Substitutions in a minibinder against bracovirus tyrosine phosphatase H4

The target is probable tyrosine phosphatase protein H4 from Microplitis demolitor bracovirus.

Target sequence: MEINKFICSQGPKKNSCEDFWRMVLEQESCIIVSLTETDDEDQVCYEYWVKEEDYELAFGRYVVKTLEIIEESSFTRTRLRLTDVSSDTSREIHHFWYPHWSDYGNPTNPAEILNLISKVNQKRKEMKKTADSQPGPIVVHCSAGIGRTGTFCTIDNALSQLRKEQTVCLPQTVLKIQKSKI

Starting minibinder, 91 residues: NSSINNKPDFSNLTQDMKELLLLNIMVMLENGFSSADISEMLRKIADAKSTKERKKVLRDAKDELMKVASKDQKKAFKDFKKYHPEVFTDQ

Backbone model:
Amino acid sequence: MEINKFICSQGPKKNSCEDFWRMVLEQESCIIVSLTETDDEDQVCYEYWVKEEDYELAFGRYVVKTLEIIEESSFTRTRLRLTDVSSDTSREIHHFWYPHWSDYGNPTNPAEILNLISKVNQKRKEMKKTADSQPGPIVVHCSAGIGRTGTFCTIDNALSQLRKEQTVCLPQTVLKIQKSKI
Amino acid sequence: NSSINNKPDFSNLTQDMKELLLLNIMVMLENGFSSADISEMLRKIADAKSTKERKKVLRDAKDELMKVASKDQKKAFKDFKKYHPEVFTDQ
């Protein structure tokens, strides 16, 4: 299990989009997972990114430009550029948008969640290979509550735990492995 | 770096078994089960020595969850069984 892999957040509201983007930049996050629909009435989650290529939004000193939108079978992946105009800092953000959690009633389609988790982890692995430093935590958010965000992170943790438990072999090895990394 | 990320990779679980596992976890979380409850189910799966035993762990968990599941959650389990019956056989 990777320590500090996720930041679990509420969806930004109209008055907190600047703070949201500040957090993303300061935490050096490069991946965002959104588990909610958006609206401009600030009732679900504010539209903190543009859903059209080559358009941008500004939230205080932060400018968010949509570079590329890729429609996957069950989610939308968007490549964003986040710029802090006051510090000349810019970062590419990979945004994974899965708004179907509520559309399929309760509970959600497990196969779609598995695919999303797989693709998010694949992208994170690719970033670790191409960067000299480790990427910051993945930002996961839903709307006002933390239920869907918590479930997403718990499922990923459970899948990671299964991989680790299948590799534990001898009692002496188990003791060394259990103490070796935090 | 770990080839652990690719070793068993849920190799002891078929896709349908993974889907039932996730459905169980989602229903457990919605019904107030703890992280410890989830970890115990995962431990039983990891300790199982055959696909038949792993299927049984998943089915037993589903059966316990059916006792507290909402109407919609029960429908989701019944639909899953209808469309993925192989998880519910000993073959």

All structures and binding effects here are model predictions, and experiments might show something different.

Round 1 changes binder Glu30, a helix 1 residue with no consistent target contact, to Met. From what the model says, this likely diminishes binding. The variant cannot be placed reliably on the target, so contacts offer no explanation, and the starting design remains the current lead.

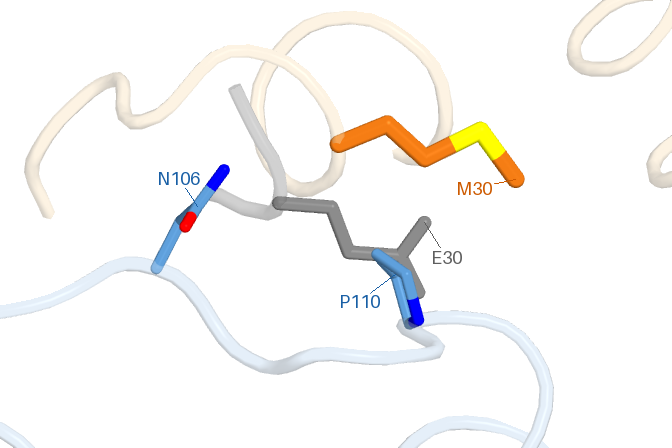
Glu30 to Met, with the old binder overlaid on the new pose, the old side chain gray, the new one orange and target Asn106 and Pro110 blue. In every panel, a dashed line is a polar contact in that particular model; the text goes by what most predictions agree on, which may be fewer bonds.

Round 2 changes binder Phe10, a loop residue resting on target Leu159, to Leu. We would expect this variant to bind more strongly than the current lead, and it is carried forward. The binder shifts, and Leu10 meets target Leu162 and Arg163. A smaller hydrophobic side chain may fit more easily against this target helix.

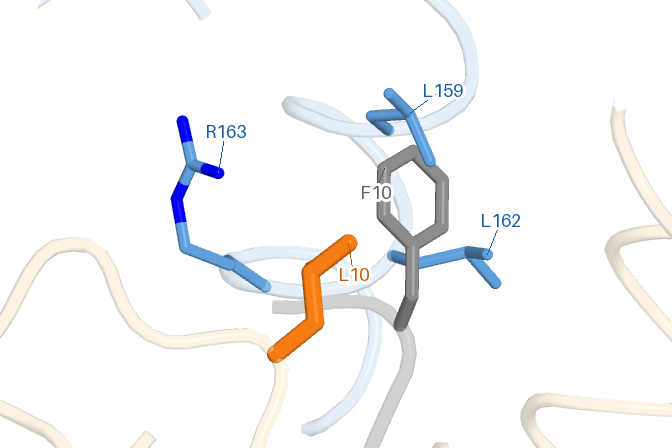
Phe10 to Leu, with target Leu159, Leu162 and Arg163.

Round 3 changes binder Met26 in helix 1, now touching target Trp101 and Ile155, to Phe. With this substitution, predicted affinity slips. Phe26 keeps both partners and adds target Thr151, but the binder sits differently, perhaps because a rigid ring cannot adapt as methionine does.

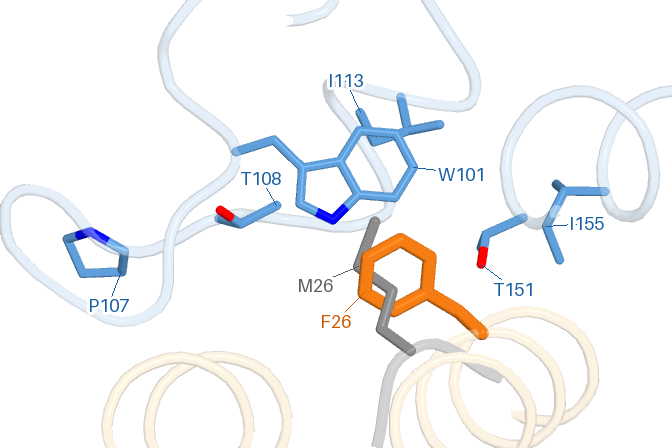
Met26 to Phe, with target Trp101, Thr151, Ile155 and nearby residues.

Round 4 changes the same binder residue, Met26, to His. The modelled effect is a large drop in affinity. No dependable binding arrangement emerges. A polar ring plausibly suits the hydrophobic surface of target Trp101 and Ile155 even less than phenylalanine does.

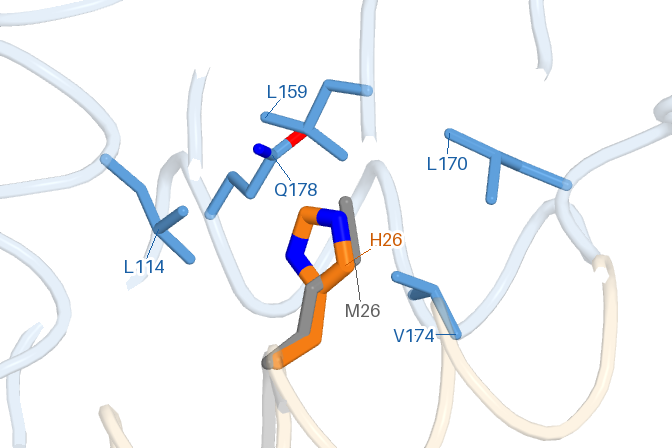
Met26 to His, with the old binder overlaid on the new pose and target Leu114, Leu159, Leu170, Val174 and Gln178.

Round 5 changes binder Lys18 to Ile and Ser35 to Met. Lys18 in helix 1 grazes target Leu114, while Ser35 in helix 2 has no lasting contact. According to the model, the pair likely diminishes binding greatly. The binder's placement becomes uncertain, and neither substitution can be singled out.

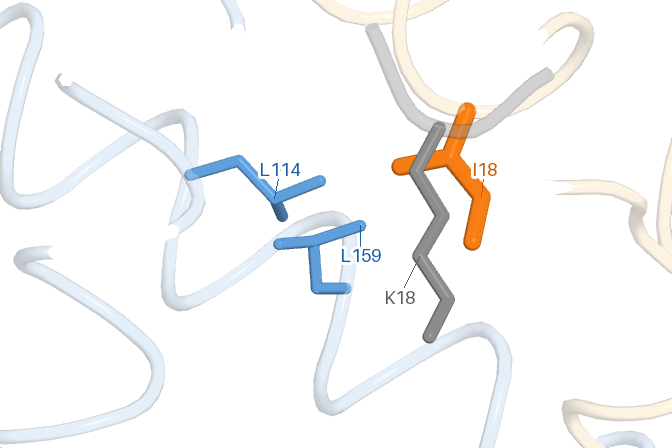
Lys18 to Ile, with target Leu114 and Leu159.

Round 6 pairs binder Lys18 to Ile with Glu19 to Met. Lys18 only brushes target Leu114, whereas its helix neighbour Glu19 lies against target Pro110, Ala111 and Leu114. Binding is expected to be weaker than the current lead's. In a shifted pose, Ile18 reaches target Leu162 and Met19 retains only Ala111. Binder Leu22 loses target Pro110 and Ile113, which may outweigh new contacts made by the binder's N-terminal region.

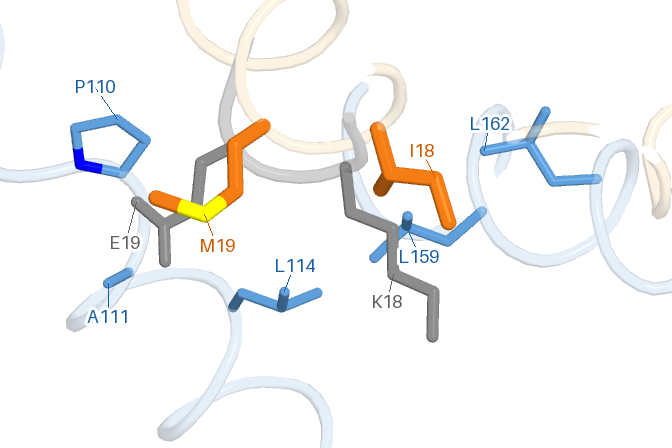
Lys18 to Ile and Glu19 to Met, with target Pro110, Ala111, Leu114, Leu159 and Leu162.

Round 7 changes binder Asp72, a helix 4 residue without a stable target contact, to Gly. Here predicted affinity climbs sharply, and the variant becomes the current lead. Gly72 lightly touches target Asn106 and Pro107. As the pose shifts, binder Gln73 gains target Pro107, Lys18 settles on target Leu114, and Met26 trades target Trp101 for Pro110. Removing a charged side chain may let helix 4 approach the target loop more closely.

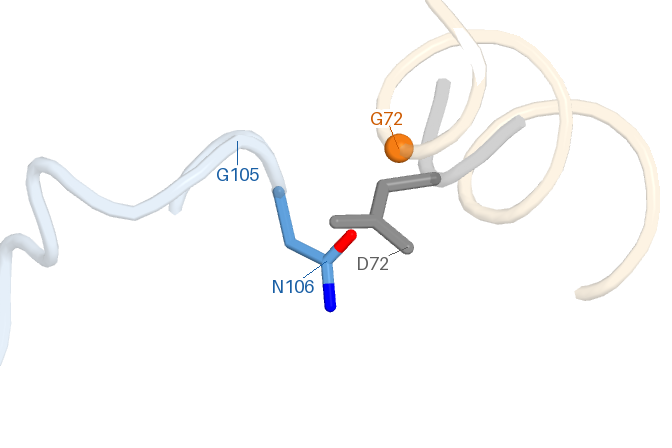
Asp72 to Gly, with target Gly105 and Asn106.

Round 8 changes Leu10 to Ala and Ser11 to Thr in the binder's loop. Leu10 contacts target Leu159, Leu162 and Arg163, while Ser11 has no regular partner. Together the substitutions raise predicted affinity, and both are carried forward. Ala10 only skims target Leu162 and Arg163, and Thr11 now rests on them. The binder shifts, bringing its Leu13 onto target Leu162 and its Lys18 onto target Leu159, so the gain may come from a better-seated loop.

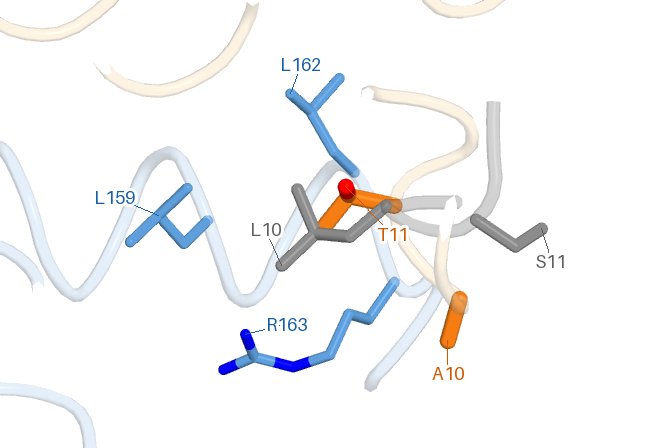
Leu10 to Ala and Ser11 to Thr, with target Leu159, Leu162 and Arg163.

Round 9 changes binder Leu23, which sits in helix 1 against target Pro107 and Pro110, to Met. The model suggests, with some doubt, that this diminishes binding. Met23 keeps both prolines, binder Thr11 and Asn12 gain hydrogen bonds to target Gln166, and binder Met26 loses target Thr108. These mixed changes give no clear explanation.

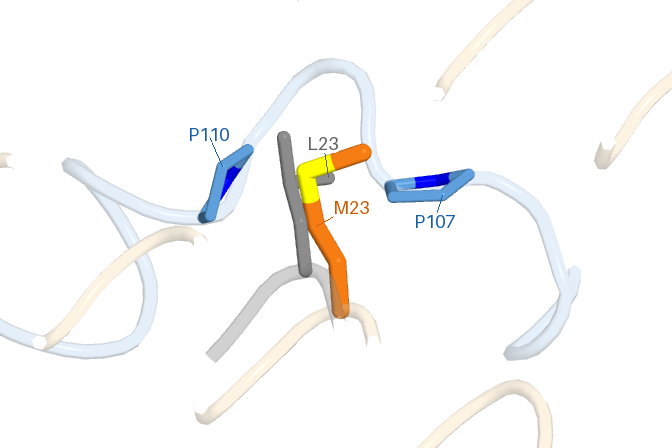
Leu23 to Met, with target Pro107 and Pro110.

Round 10 changes binder Ser70, a loop residue grazing target Gly105, to His. We would expect binding on par with the current lead, which is retained. His70 has no persistent contact, suggesting that this side chain contributes little. New contacts from the binder's N-terminal loop to target Leu159 and Gln166 bring no evident net benefit.

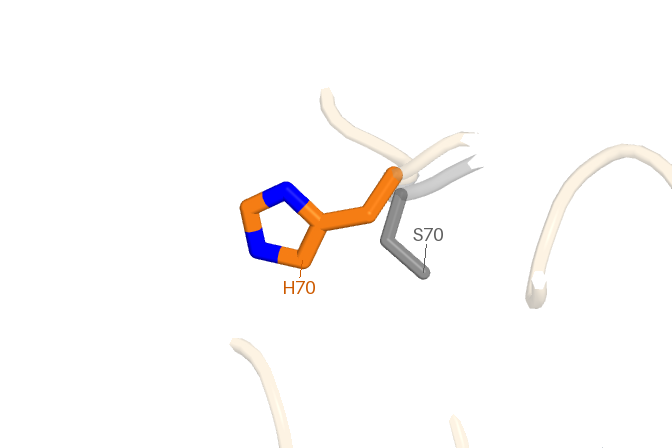
Ser70 to His, with the old binder overlaid on the new pose and no target residue near enough to draw.

Round 11 returns binder Thr11, which contacts target Leu162 and Arg163, to Ser. With this reversal, computed affinity falls. Ser11 keeps only Leu162, and binder Ile25 loses target Ile155, although the binder's N-terminus gains hydrogen bonds. This isolates part of round 8 and suggests that threonine's extra methyl group helps seat the loop.

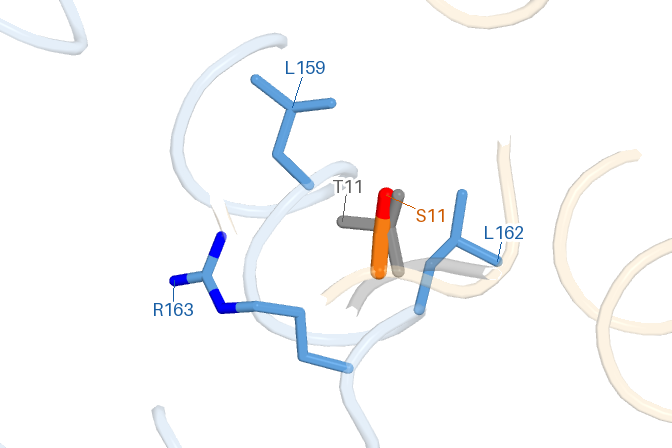
Thr11 to Ser, with target Leu159, Leu162 and Arg163.

Round 12 changes binder Ala10, in light contact with target Leu162 and Arg163, to Ile. The substitution lowers predicted affinity substantially. Ile10 lies against target Leu159 and Leu162, but binder Thr11, Leu13 and Lys18 lose target Arg163, Leu162 and Leu159, respectively. All were contacts gained in round 8, so bulk at position 10 appears to displace more useful neighbours.

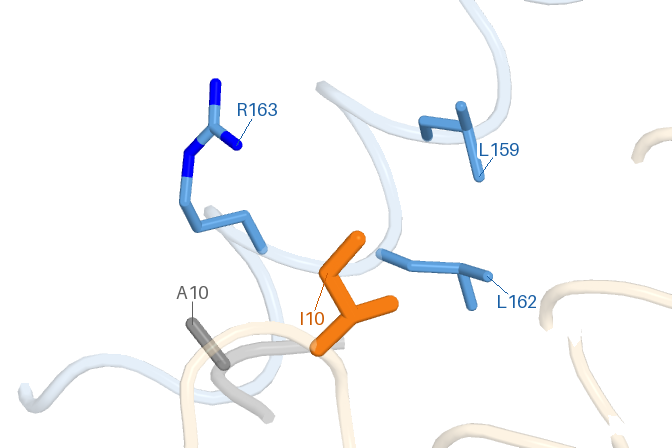
Ala10 to Ile, with target Leu159, Leu162 and Arg163.

Round 13 changes binder Glu19, now against target Pro110 and Ala111, to Phe. From what the model says, this likely weakens binding greatly. Phe19 keeps those partners and adds target Leu114, yet binder Lys18, Ile25 and Met26 lose target Leu159, Ile155 and Thr108, respectively. The ring may win local contact at the expense of the fit along helix 1.

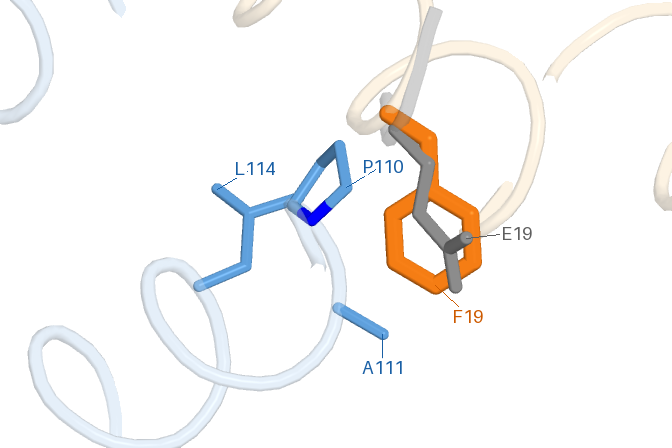
Glu19 to Phe, with target Pro110, Ala111 and Leu114.

Round 14 changes binder Glu30 to Phe and Leu42 to Phe. Glu30 now brushes target Gly105, and Leu42 in helix 2 rests on target Ala158 and Leu162. Binding is expected to be far weaker than the current lead's. Phe30 touches target Pro110 and makes a backbone hydrogen bond to target Asn106, while Phe42 adds target Gln161. The binder docks differently, possibly to accommodate the bulk, but the two effects cannot be separated.

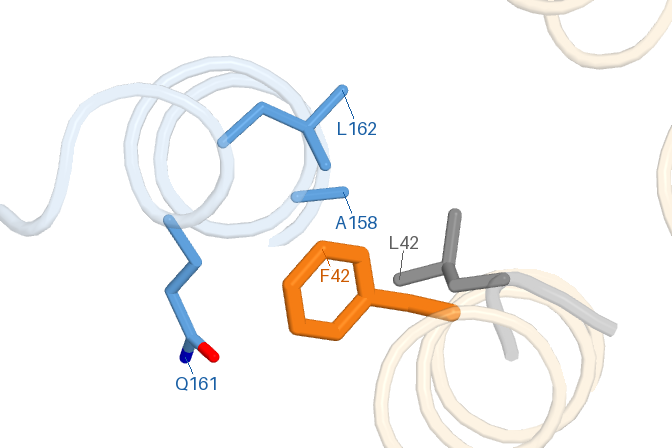
Leu42 to Phe, with target Ala158, Gln161 and Leu162.

Round 15 changes binder Thr11 to Glu and Leu22 to Asp. Thr11 contacts target Leu162 and Arg163, and Leu22 in helix 1 sits among target Pro110, Ile113, Leu114 and Ile155. Where both substitutions are made, predicted affinity drops steeply. The model finds no reliable placement. Burying a charge in the hydrophobic patch around Leu22 is a likely cause, though Glu11 may contribute.

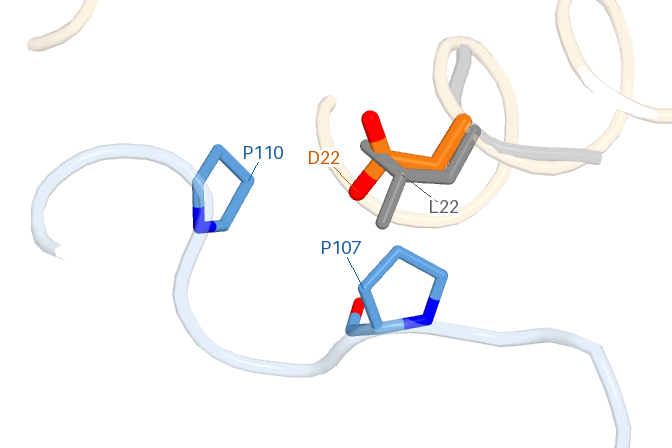
Leu22 to Asp, with the old binder overlaid on the new pose and target Pro107 and Pro110.

Round 16 changes binder Ile38, a helix 2 residue just reaching target Thr154, to Gln. The computed effect is much lower affinity. The complex is no longer well defined. So slight a contact hardly explains the loss, and isoleucine may instead support the binder's own hydrophobic core.

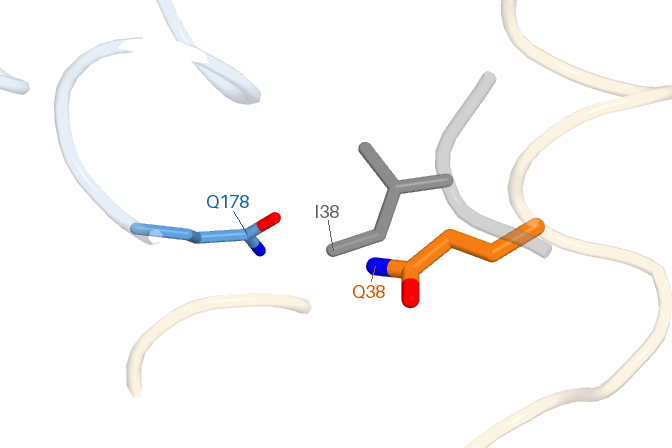
Ile38 to Gln, with the old binder overlaid on the new pose and target Gln178.

Round 17 changes binder Ile45 to Trp and Gly72 to Leu. Ile45 in helix 2 contacts target Leu162, while Gly72 skims target Gly105, Asn106 and Pro107. The model indicates that the pair likely diminishes binding severely. It yields no trustworthy arrangement of the complex. Either larger side chain could crowd the interface, and neither is tested alone.

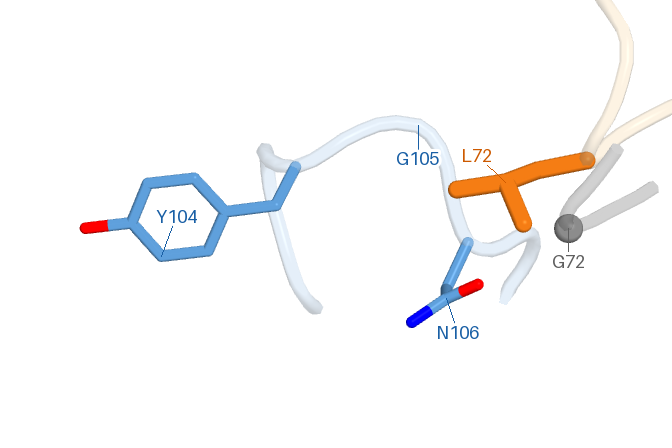
Gly72 to Leu, with target Tyr104, Gly105 and Asn106.

Round 18 changes binder Leu23 to Gly and Gln73 to Val. Both original residues touch target Pro107, and Leu23 also touches target Pro110. We would expect much weaker binding than the current lead's. The binder adopts another pose, with Gly23 lacking a steady contact and Val73 on target Pro110. Glycine removes a hydrophobic side chain and may loosen helix 1, but its share of the loss is unknown.

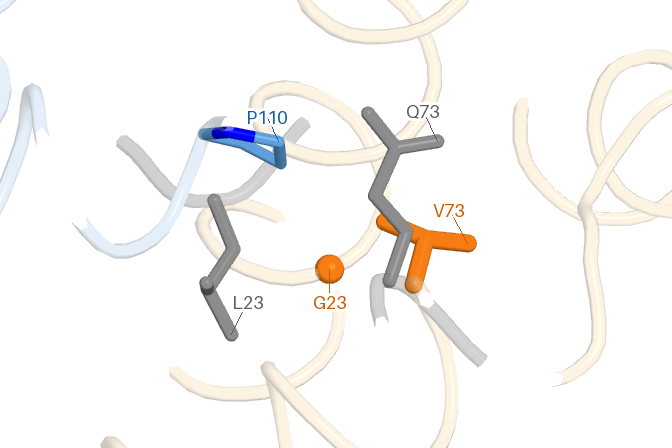
Leu23 to Gly and Gln73 to Val, with the old binder overlaid on the new pose and target Pro110.

Round 19 changes binder Ile45, which rests on target Leu162, to Met. With this substitution, modelled affinity declines. Met45 only grazes Leu162, binder Leu13, Lys18 and Ile25 each lose a hydrophobic partner, and Lys18 comes near the like charge of target Arg163. The branched isoleucine may brace this region better than flexible methionine.

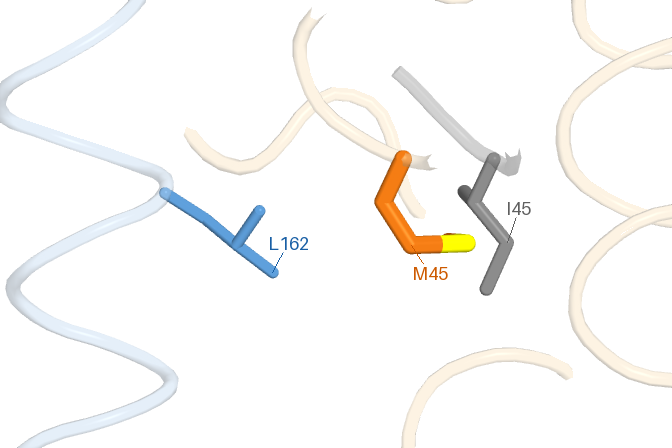
Ile45 to Met, with target Leu162.

The best design overall is the lead from round 8, which is predicted to bind far better than the starting design. It carries Phe10 to Ala, Ser11 to Thr and Asp72 to Gly.

Final sequence: NSSINNKPDATNLTQDMKELLLLNIMVMLENGFSSADISEMLRKIADAKSTKERKKVLRDAKDELMKVASKGQKKAFKDFKKYHPEVFTDQ

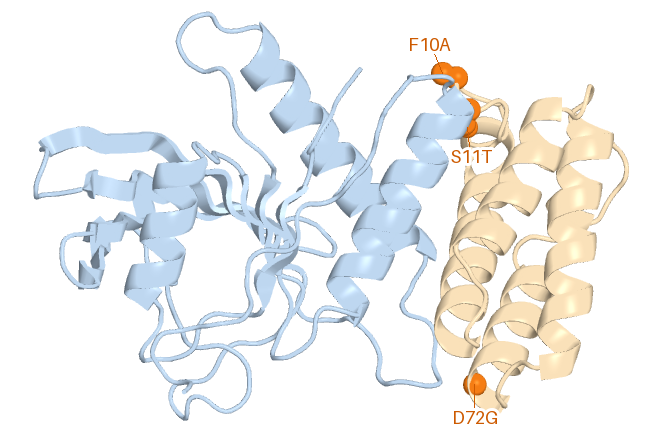
The final complex, with the target pale blue, the binder pale orange and side chains that differ from the start as orange spheres.

The predictions favor a largely hydrophobic interface carried by binder helix 1. Leu22 occupies the patch formed by target Pro110, Ile113, Leu114 and Ile155, Leu23 covers target Pro107 and Pro110, and Ile25 and Leu29 extend the contact over target Ile155, Thr151 and Thr154. Flexible Met is preferred to Phe or His at binder position 26, and Lys18 and Glu19 are worth keeping, since no variant with hydrophobic replacements there improves predicted binding. In binder helix 2, branched aliphatic residues are favored at positions 38, 42 and 45, the latter two meeting target Leu162.

Around this core, the predictions favor small side chains. Binder Ala10 with Thr11 suits the surface at target Leu162 and Arg163, and Gly72 suits the target loop where binder Gln73 and Ala76 meet Pro107. They argue against bulk at binder position 10, rings at 19 and 26, and a polar residue at 38. On the weaker evidence of paired substitutions, they also disfavor charge at 22, glycine at 23 and larger residues at 42, 45 and 72. Extra contact from one side chain is a poor trade when it unseats the rest of the interface.